User: A tryptophan on a helix of the target, a DUF3846 domain-containing protein from Streptomyces, lies against two aromatic side chains of this nanobody. What surrounds it?

Target: MHALRIDPDATVTDLNLPAPDAHSAIQEHVGSDAVDQAVYHRRAVLLIHGSGLKLGLPQNLAAWALASAWRGMPLYPLAGPIVITGRTTSGDMAALDNDLA

Starting nanobody: EVQLVESGGGLVQPGGSLRLSCAASRFAISKAQMYWVRQAPGKGLEWVSEIEPDSGSTKYPDSVKGRFTISRDNAKNTLYLQMNSLRPEDTAVYYCAALDWYNDERTMVFKFYRGQGTLVTVSS

In silico complex, binder last:
């Protein structure tokens, strides 16, 4: 399952998540068992550390900028590594499309 | 290769003004979402202004609205931040940043650039 990882140093990594264990792989990449989901694009889901701000993880300006642009207005701060997956019309997590606008 | 270089920072008294510049090379600022963000000592990053590609629409948080103005000169490929009525709490390192997001046939392309920053100190 194609996804992106965005790190606080602005490194962008293409991921191929295992289909049956995508949830566990996302927890490992984000670094938390508690992962928040945020939707600012109809075909994408941000997977965010649930306590990253409270724990003082490095802020993720690159992911913040992308999500803010998708939303059309600035977000609250984002912290830690962030994973972006695709999203089906029913709202389920899916492979990230290469043709997002 | 792509570079964003901030300048114009320095020491200024409360109530004073500064104009920051961000010169871009090998990157066209006219097509990107551009930002100014700042980091005060011991604090996290805070966005302070945004200018959209194409429309040129600008946005500001309440903490700087009415005092700060973002602008760009596409011919000089330079982004500006005019800061007026400066306060001690505006003391920070100021960064310009760019988000360029598009789809290339078979690959989603996401590019984010940030400069190294310029220090603004507001102190009496």
């Amino acid at each position: 399952m194609h996804a992106l990882r965005i790190d606080p140093d602005a490194t962008v990594t293409d991921l191929n998540l295992p289909a049956p264990d995508a949830h566990s792989a996302i927890q490992e990449h984000v670094g938390s068992d508690a992962v928040d989901q945020a939707v600012y694009h109809r075909r994408a889901v941000l997977l965010i550390h649930g306590s990253g701000l409270k724990l003082g993880l490095p802020q993720n300006l690159a992911a913040w900028a992308l999500a803010s642009a998708w939303r059309g207005m600035p977000l609250y701060p984002l912290a830690g590594p962030i994973v972006i997956t695709g999203r089906t019309t029913s709202g389920d997590m899916a492979a990230l499309d290469n043709d997002l606008a | 290769e792509v570079q964003l270089v901030e300048s114009g920072g320095g020491l200024v008294q409360p109530g004073g003004s500064l104009r920051l510049s961000c010169a871009a090379s090998r990157f066209a600022i006219s097509k990107a979402q551009m930002y100014w963000v700042r980091q005060a000592p011991g604090k996290g990053l805070e966005w302070v202004s945004e200018i959209e590609p194409d429309s040129g629409s600008t946005k500001y948080p309440d903490s700087v609205k009415g005092r700060f103005t973002i602008s760009r000169d596409n011919a000089k490929n330079t982004l500006y931040l005019q800061m007026n009525s400066l306060r001690p709490e505006d003391t920070a390192v100021y960064y310009c940043a760019a988000l360029d997001w598009y789809n290339d046939e078979r690959t989603m392309v996401f590019k984010f650039y940030r400069g190294q920053g310029t220090l603004v100190t507001v102190s009496s």

Advisor: That is target W64, met by binder Y35 and W47, with each chain numbered sequentially rather than by an antibody scheme. The binder's CDR3 covers L61, A62, A65, L66 and W70 on the same helix, and reaches nearby strands and the target's C-terminal loop. All structures and binding effects here come from computation, not measurement.

User: Is Y35D with L99V enhancing, neutral or detrimental?

Advisor: Strongly detrimental to predicted affinity. Binder Y35, in CDR1, rests on target W64 and A65 and hydrogen-bonds to the A65 backbone, while L99, in CDR3, covers target A65 and L66. The variant has no reliable pose. Both edits remove nonpolar surface, a plausible cost, but their effects cannot be separated.

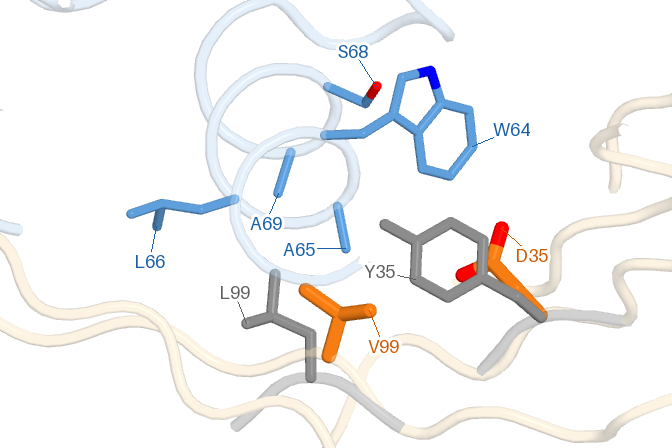
Y35D and L99V overlaid on the earlier pose near target W64, A65 and L66, with old side chains gray, new ones orange and target residues blue. Each close-up shows one of several predicted models, with close polar atoms joined by dashes; the discussion ignores those that don't recur across predictions.

User: How does Y35H alone affect binding?

Advisor: Unfavourably: predicted binding suffers, and the binder's placement becomes uncertain. Histidine keeps a ring but is shorter and more polar, so it probably cannot reproduce tyrosine's fit against target W64 and A65.

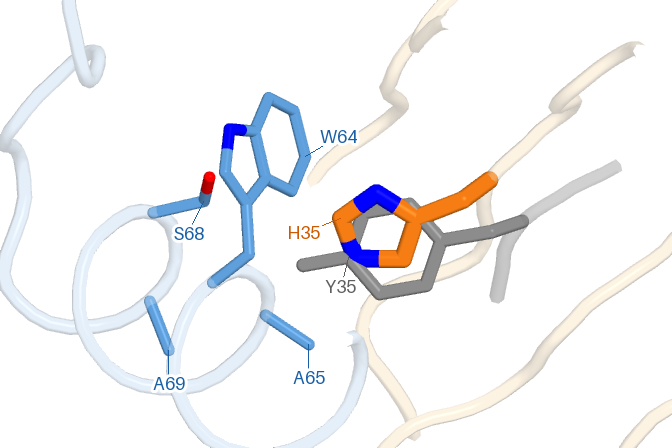
Y35H beside target W64, A65, S68 and A69.

User: Does Y35N with F110Y retain, exceed or fall short of the running best's binding?

Advisor: It falls far short in the predictions, with no dependable pose. Binder F110, in CDR3, sits among target I6, V12, A62 and L66. A hydroxyl may be unwelcome in that nonpolar patch, though losing the ring at binder position 35 could also account for the result.

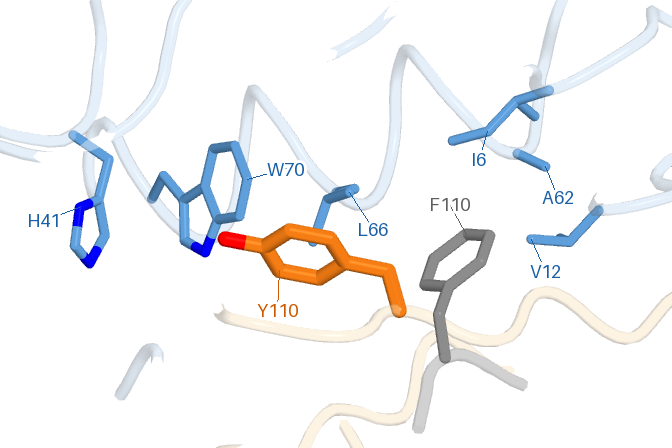
F110Y overlaid on the earlier pose near target I6, V12, A62 and L66.

User: How would you classify N103T with F112L?

Advisor: As strongly detrimental to computed affinity. In CDR3, N103 touches target D99 and L100 and hydrogen-bonds to the L100 backbone, while F112 covers target L61, A62 and A65. The new contacts are uncertain, but threonine may miss the bond, and leucine lacks a flat face to lay over the alanines.

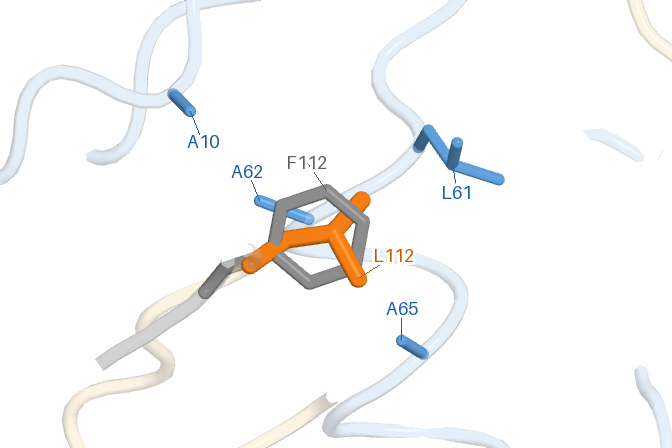
F112L overlaid on the earlier pose near target A10, L61, A62 and A65.

User: What is the effect of N103V with F112L?

Advisor: Very unfavourable: modelled binding suffers, again without a settled pose. Valine's side chain cannot hydrogen-bond to the target loop. F112L is common to both variants, but each also removes binder N103, so either position could be responsible.

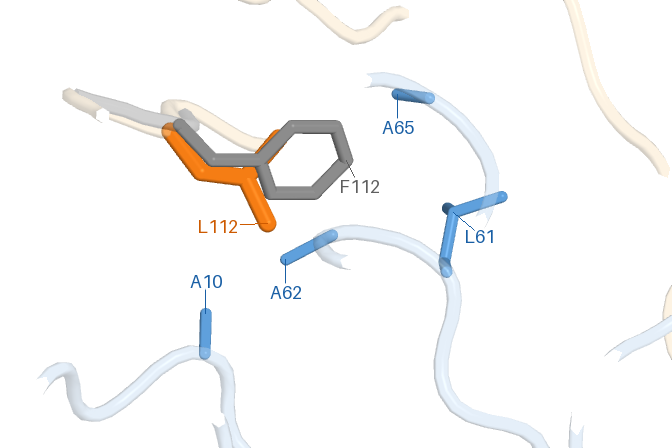
F112L, from the N103V variant, overlaid on the earlier pose beside target L61, A62 and A65.

User: How does M108F compare with the running best?

Advisor: It far exceeds it in predicted binding and becomes the running best. This CDR3 methionine touches target L4, L96, N98 and L100. Phenylalanine keeps L4 and L100 and trades the others for L66, W70 and A101. Backbone hydrogen bonds from binder positions 108 and 106 to target N98 disappear, as does the contact of binder W101 with target L100. The ring's fit between strand, helix and loop apparently outweighs those losses.

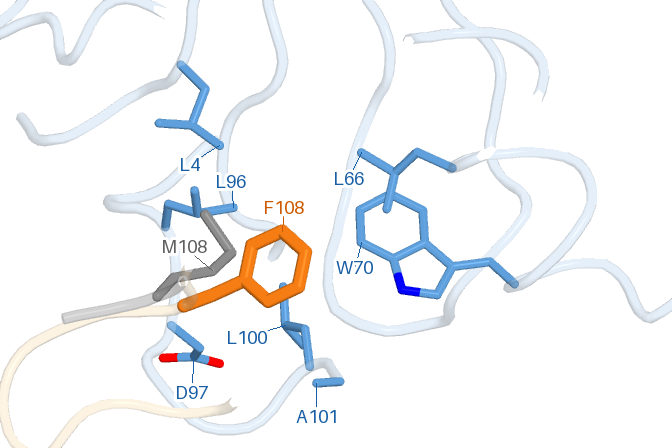
M108F among target L4, L66, W70, L100 and A101.

User: With F108 carried forward, how do you classify Y102K with N103D?

Advisor: Detrimental, by prediction. Binder Y102 only grazes target A101, and lysine finds no steady partner. Binder N103 hydrogen-bonds to the backbone of target L100 and A101, whereas aspartate bonds to target H41 and forms a salt bridge with R43. Binder F108 also loses target L66. The new polar contacts seem a poor exchange for the old ones.

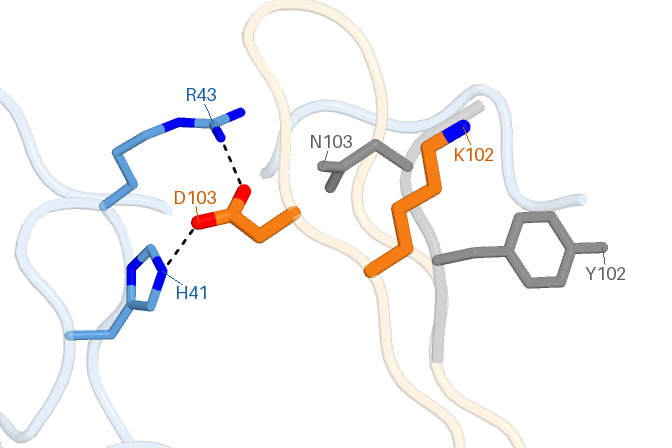
N103D and Y102K near target H41 and R43, with the old binder laid onto the new pose.

User: Characterise F110R with F112Y.

Advisor: Very unfavourable: expected binding suffers, and no trustworthy pose emerges. Both binder phenylalanines occupy nonpolar sites. Burying a charge near target I6 and V12, or a hydroxyl near L61 and A62, is probably costly.

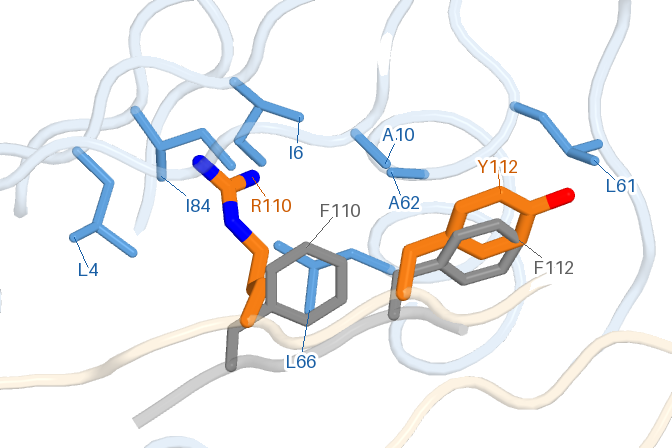
F110R and F112Y overlaid on the earlier pose near target I6, L61, A62 and L66.

User: Where does Y102R with N103D stand against the running best?

Advisor: Its predicted binding falls short. Arginine, like lysine, makes no lasting contact, and binder D103 again turns to target H41 and R43. Binder L45 loses target L61, and binder W101 loses target A101. Aspartate lacks asparagine's hydrogen-bond donor, which may explain why it leaves the terminal loop.

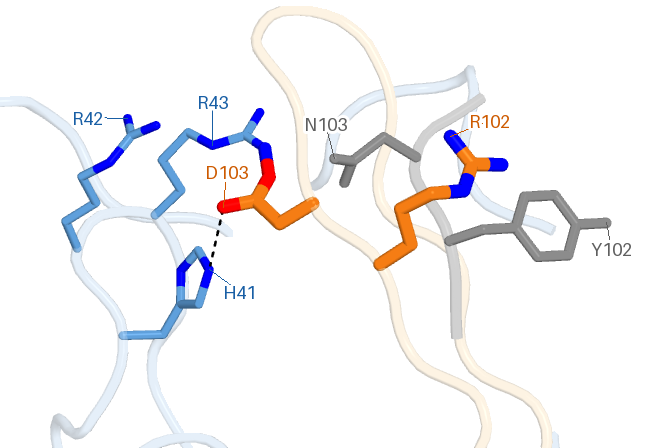
N103D and Y102R near target H41, R42 and R43, with the old binder laid onto the new pose.

User: Is W101I with R106G enhancing, neutral or detrimental?

Advisor: Enhancing for predicted affinity, so both edits join F108 in the running best. Binder W101 touches target L66, A69, W70 and A101, while isoleucine keeps only L66. Binder position 106 merely brushes the target loop either way. Binder F108 gains a backbone hydrogen bond with target N98, and binder K59 reaches target M73, although N103 loses part of its hold on the loop. A less bulky, more flexible CDR3 may settle better, but neither edit is isolated.

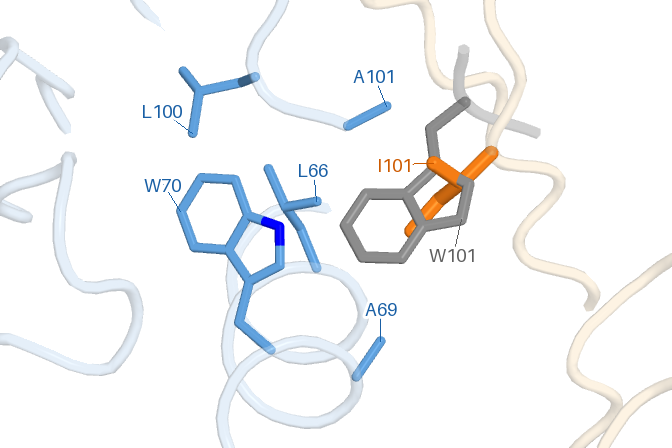
W101I beside target L66, A69, W70 and A101.

User: What does L99V with F110W do to binding?

Advisor: Predicted binding suffers greatly. In the running best, binder L99 touches target A65, and binder F110 meets target I6, V12 and L66. The variant cannot be placed reliably. Valine may be too short, tryptophan too bulky, or both.

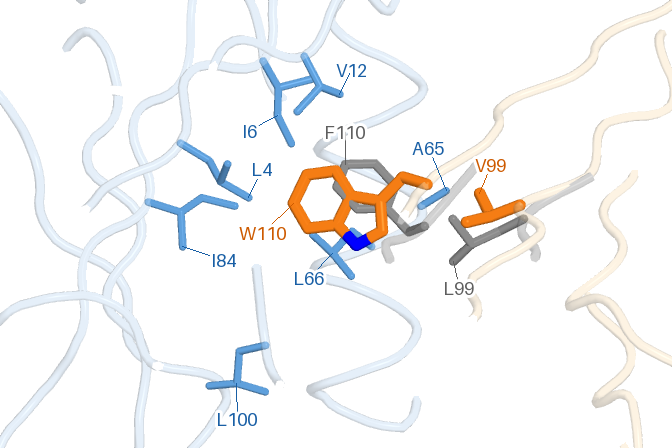
F110W and L99V near target I6, V12, A65 and L66.

User: Does Y35F with F110Y retain, exceed or fall short of the running best?

Advisor: It falls far short in modelled binding, with an uncertain pose. One hydroxyl disappears beside target W64 and A65, and another appears by I6, V12 and L66. Keeping both rings is not enough, which suggests that at least one site is sensitive to that small polar group.

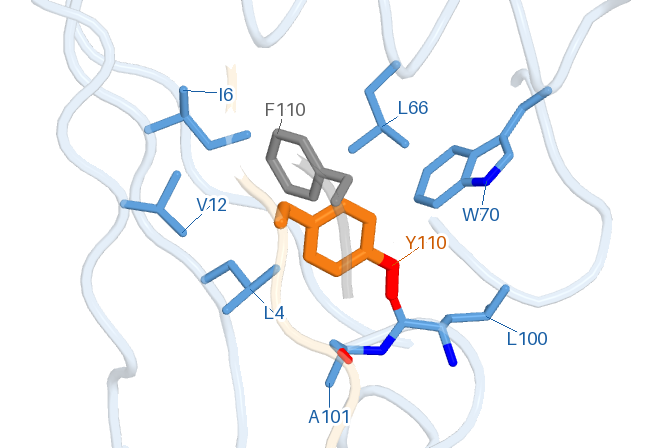
F110Y among target L4, I6, V12 and L66.

User: Classify Y35I with F110V.

Advisor: Strongly detrimental to predicted affinity. Smaller, branched side chains replace the rings facing target W64 and A65 and target I6, V12 and L66. Without a credible pose, the contacts cannot show which loss matters.

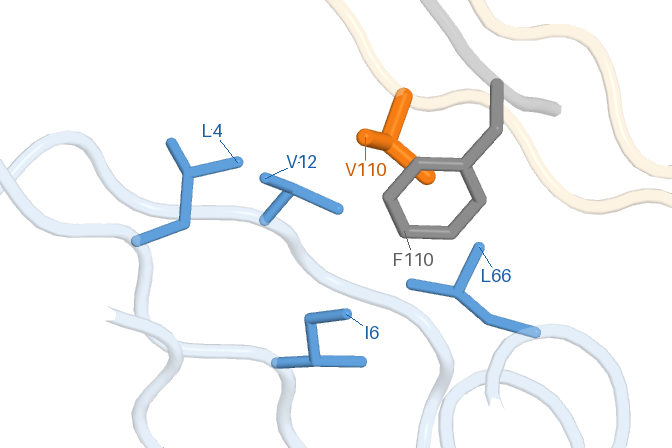
F110V beside target L4, I6, V12 and L66.

User: How would you characterise G106Y with F112I?

Advisor: Very unfavourable for computed binding, leaving the pose unresolved. Binder G106 hardly meets target N98 and D99, but tyrosine could restrict its backbone. Isoleucine may also cover target L61, A62 and A65 less well than a ring does.

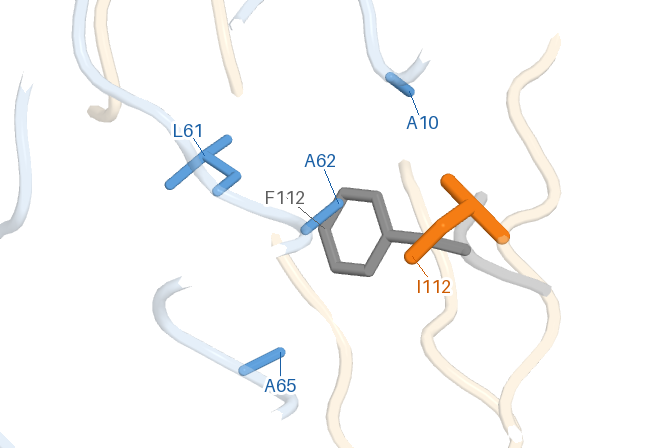
F112I near target A10, L61, A62 and A65.

User: How does F112Y alone compare with the running best?

Advisor: It falls far short in predicted binding and has no convincing pose. The only difference is a hydroxyl, so the site formed by target L61, A62 and A65 probably lacks either room or a polar partner for it.

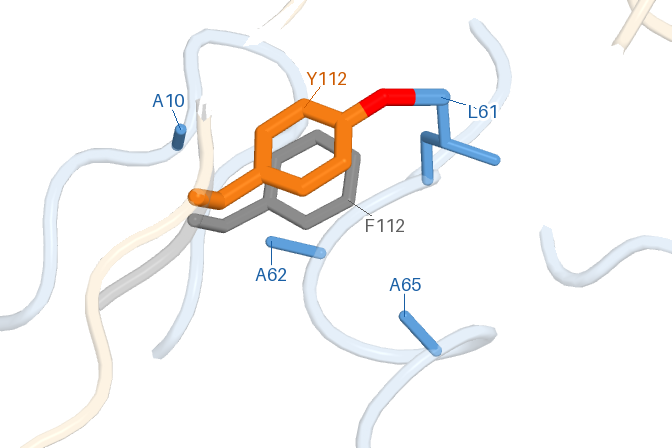
F112Y near target A10, L61, A62 and A65.

User: Is Q33Y with F110V enhancing, neutral or detrimental?

Advisor: Strongly enhancing in the predictions, making this the running best. In CDR1, Q33 has no steady contact, whereas tyrosine reaches target A69. Binder V110 keeps target V12 but gives up I6 and L66. Meanwhile binder F108 gains target L4, binder N103 gains target D99, and the G106 backbone hydrogen-bonds to target N98.

Tyrosine may extend the interface while valine lets CDR3 settle, but the credit belongs to the pair. Since valine is tolerated here, Y35I looks the likelier problem in the earlier F110V variant.

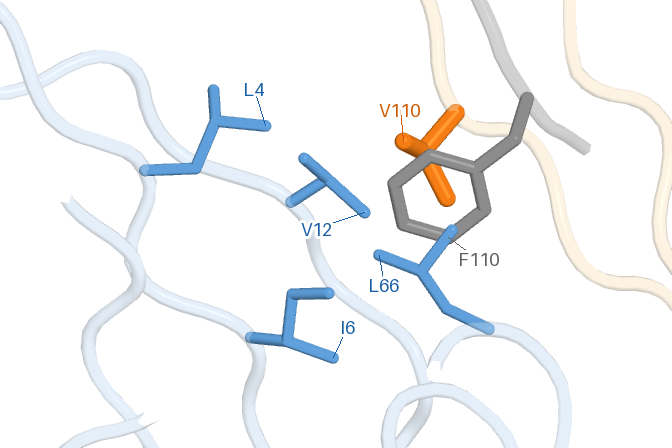
F110V, from the Q33Y variant, beside target L4, I6, V12 and L66.

User: Characterise N103D with G106R.

Advisor: Very unfavourable: predicted binding suffers. Binder N103 hydrogen-bonds to the backbone of target L100 and A101, but aspartate holds no steady contact. Arginine only skims target N98, losing glycine's backbone bond. Binder F108 and F112 also lose target A101 and A10, respectively. Together the edits appear to release the terminal loop.

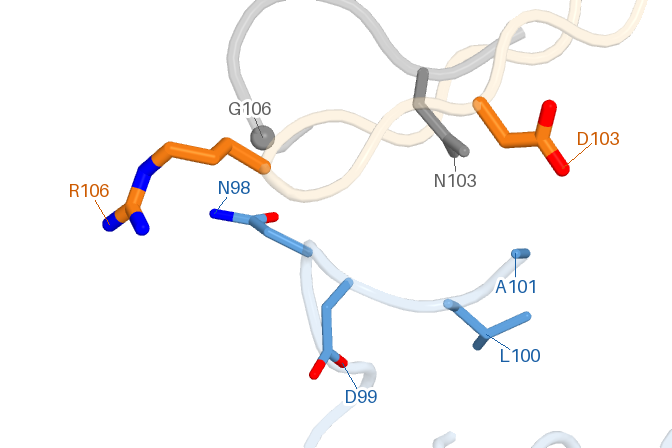
N103D and G106R beside target N98, D99, L100 and A101.

User: Where does L99N with F112W stand against the running best?

Advisor: Far short in expected binding, with no secure pose. Asparagine puts a polar amide where leucine covers target A65 and L66. Tryptophan may overfill the space among target A10, L61, A62 and A65. Either could explain the drop.

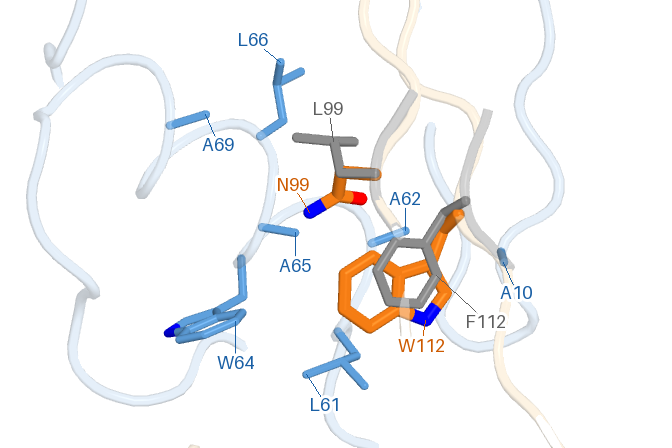
F112W and L99N overlaid on the earlier pose near target A10, L61, A65 and L66.

User: Which design ranks best overall?

Advisor: The one carrying Q33Y, W101I, R106G, M108F and F110V. Its interface is confidently modelled, and its predicted binding is far better than the start's.

Its sequence: EVQLVESGGGLVQPGGSLRLSCAASRFAISKAYMYWVRQAPGKGLEWVSEIEPDSGSTKYPDSVKGRFTISRDNAKNTLYLQMNSLRPEDTAVYYCAALDIYNDEGTFVVKFYRGQGTLVTVSS

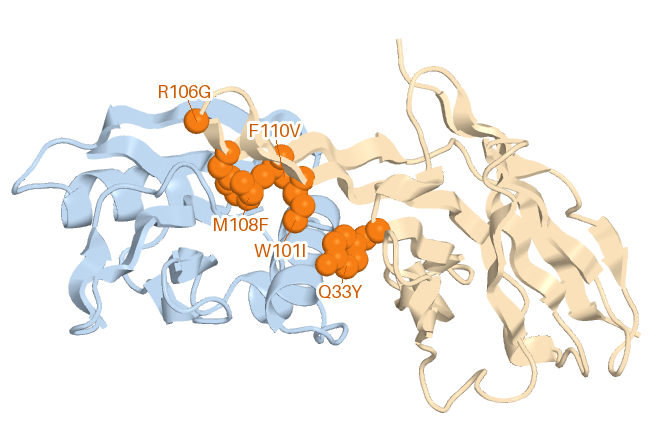
The whole final complex, with the target pale blue, the binder pale orange and side chains that differ from the start as orange spheres.

User: What does this target want from a binder?

Advisor: The predictions favour closely fitted nonpolar cover for its helix, plus hydrogen bonds to its terminal loop. Single edits give the clearest evidence: phenylalanine over methionine at binder 108, between target L4, W70 and L100; phenylalanine over tyrosine at 112, against target L61, A62 and A65; and tyrosine over histidine at 35, against target W64 and A65.

Paired edits support binder Y33 with V110 and I101 with G106, and suggest keeping L99 on the helix and the N103 amide on the loop backbone. Binder V37, L45, W47, E50 and K59 also contact the target, but no variant tests them.

The predictions argue against replacing binder Y35 or F112, even conservatively, and against aspartate at 103, even when it gains a salt bridge. Tyrosine, tryptophan and arginine at 110 also look best avoided, though each appears only alongside another edit.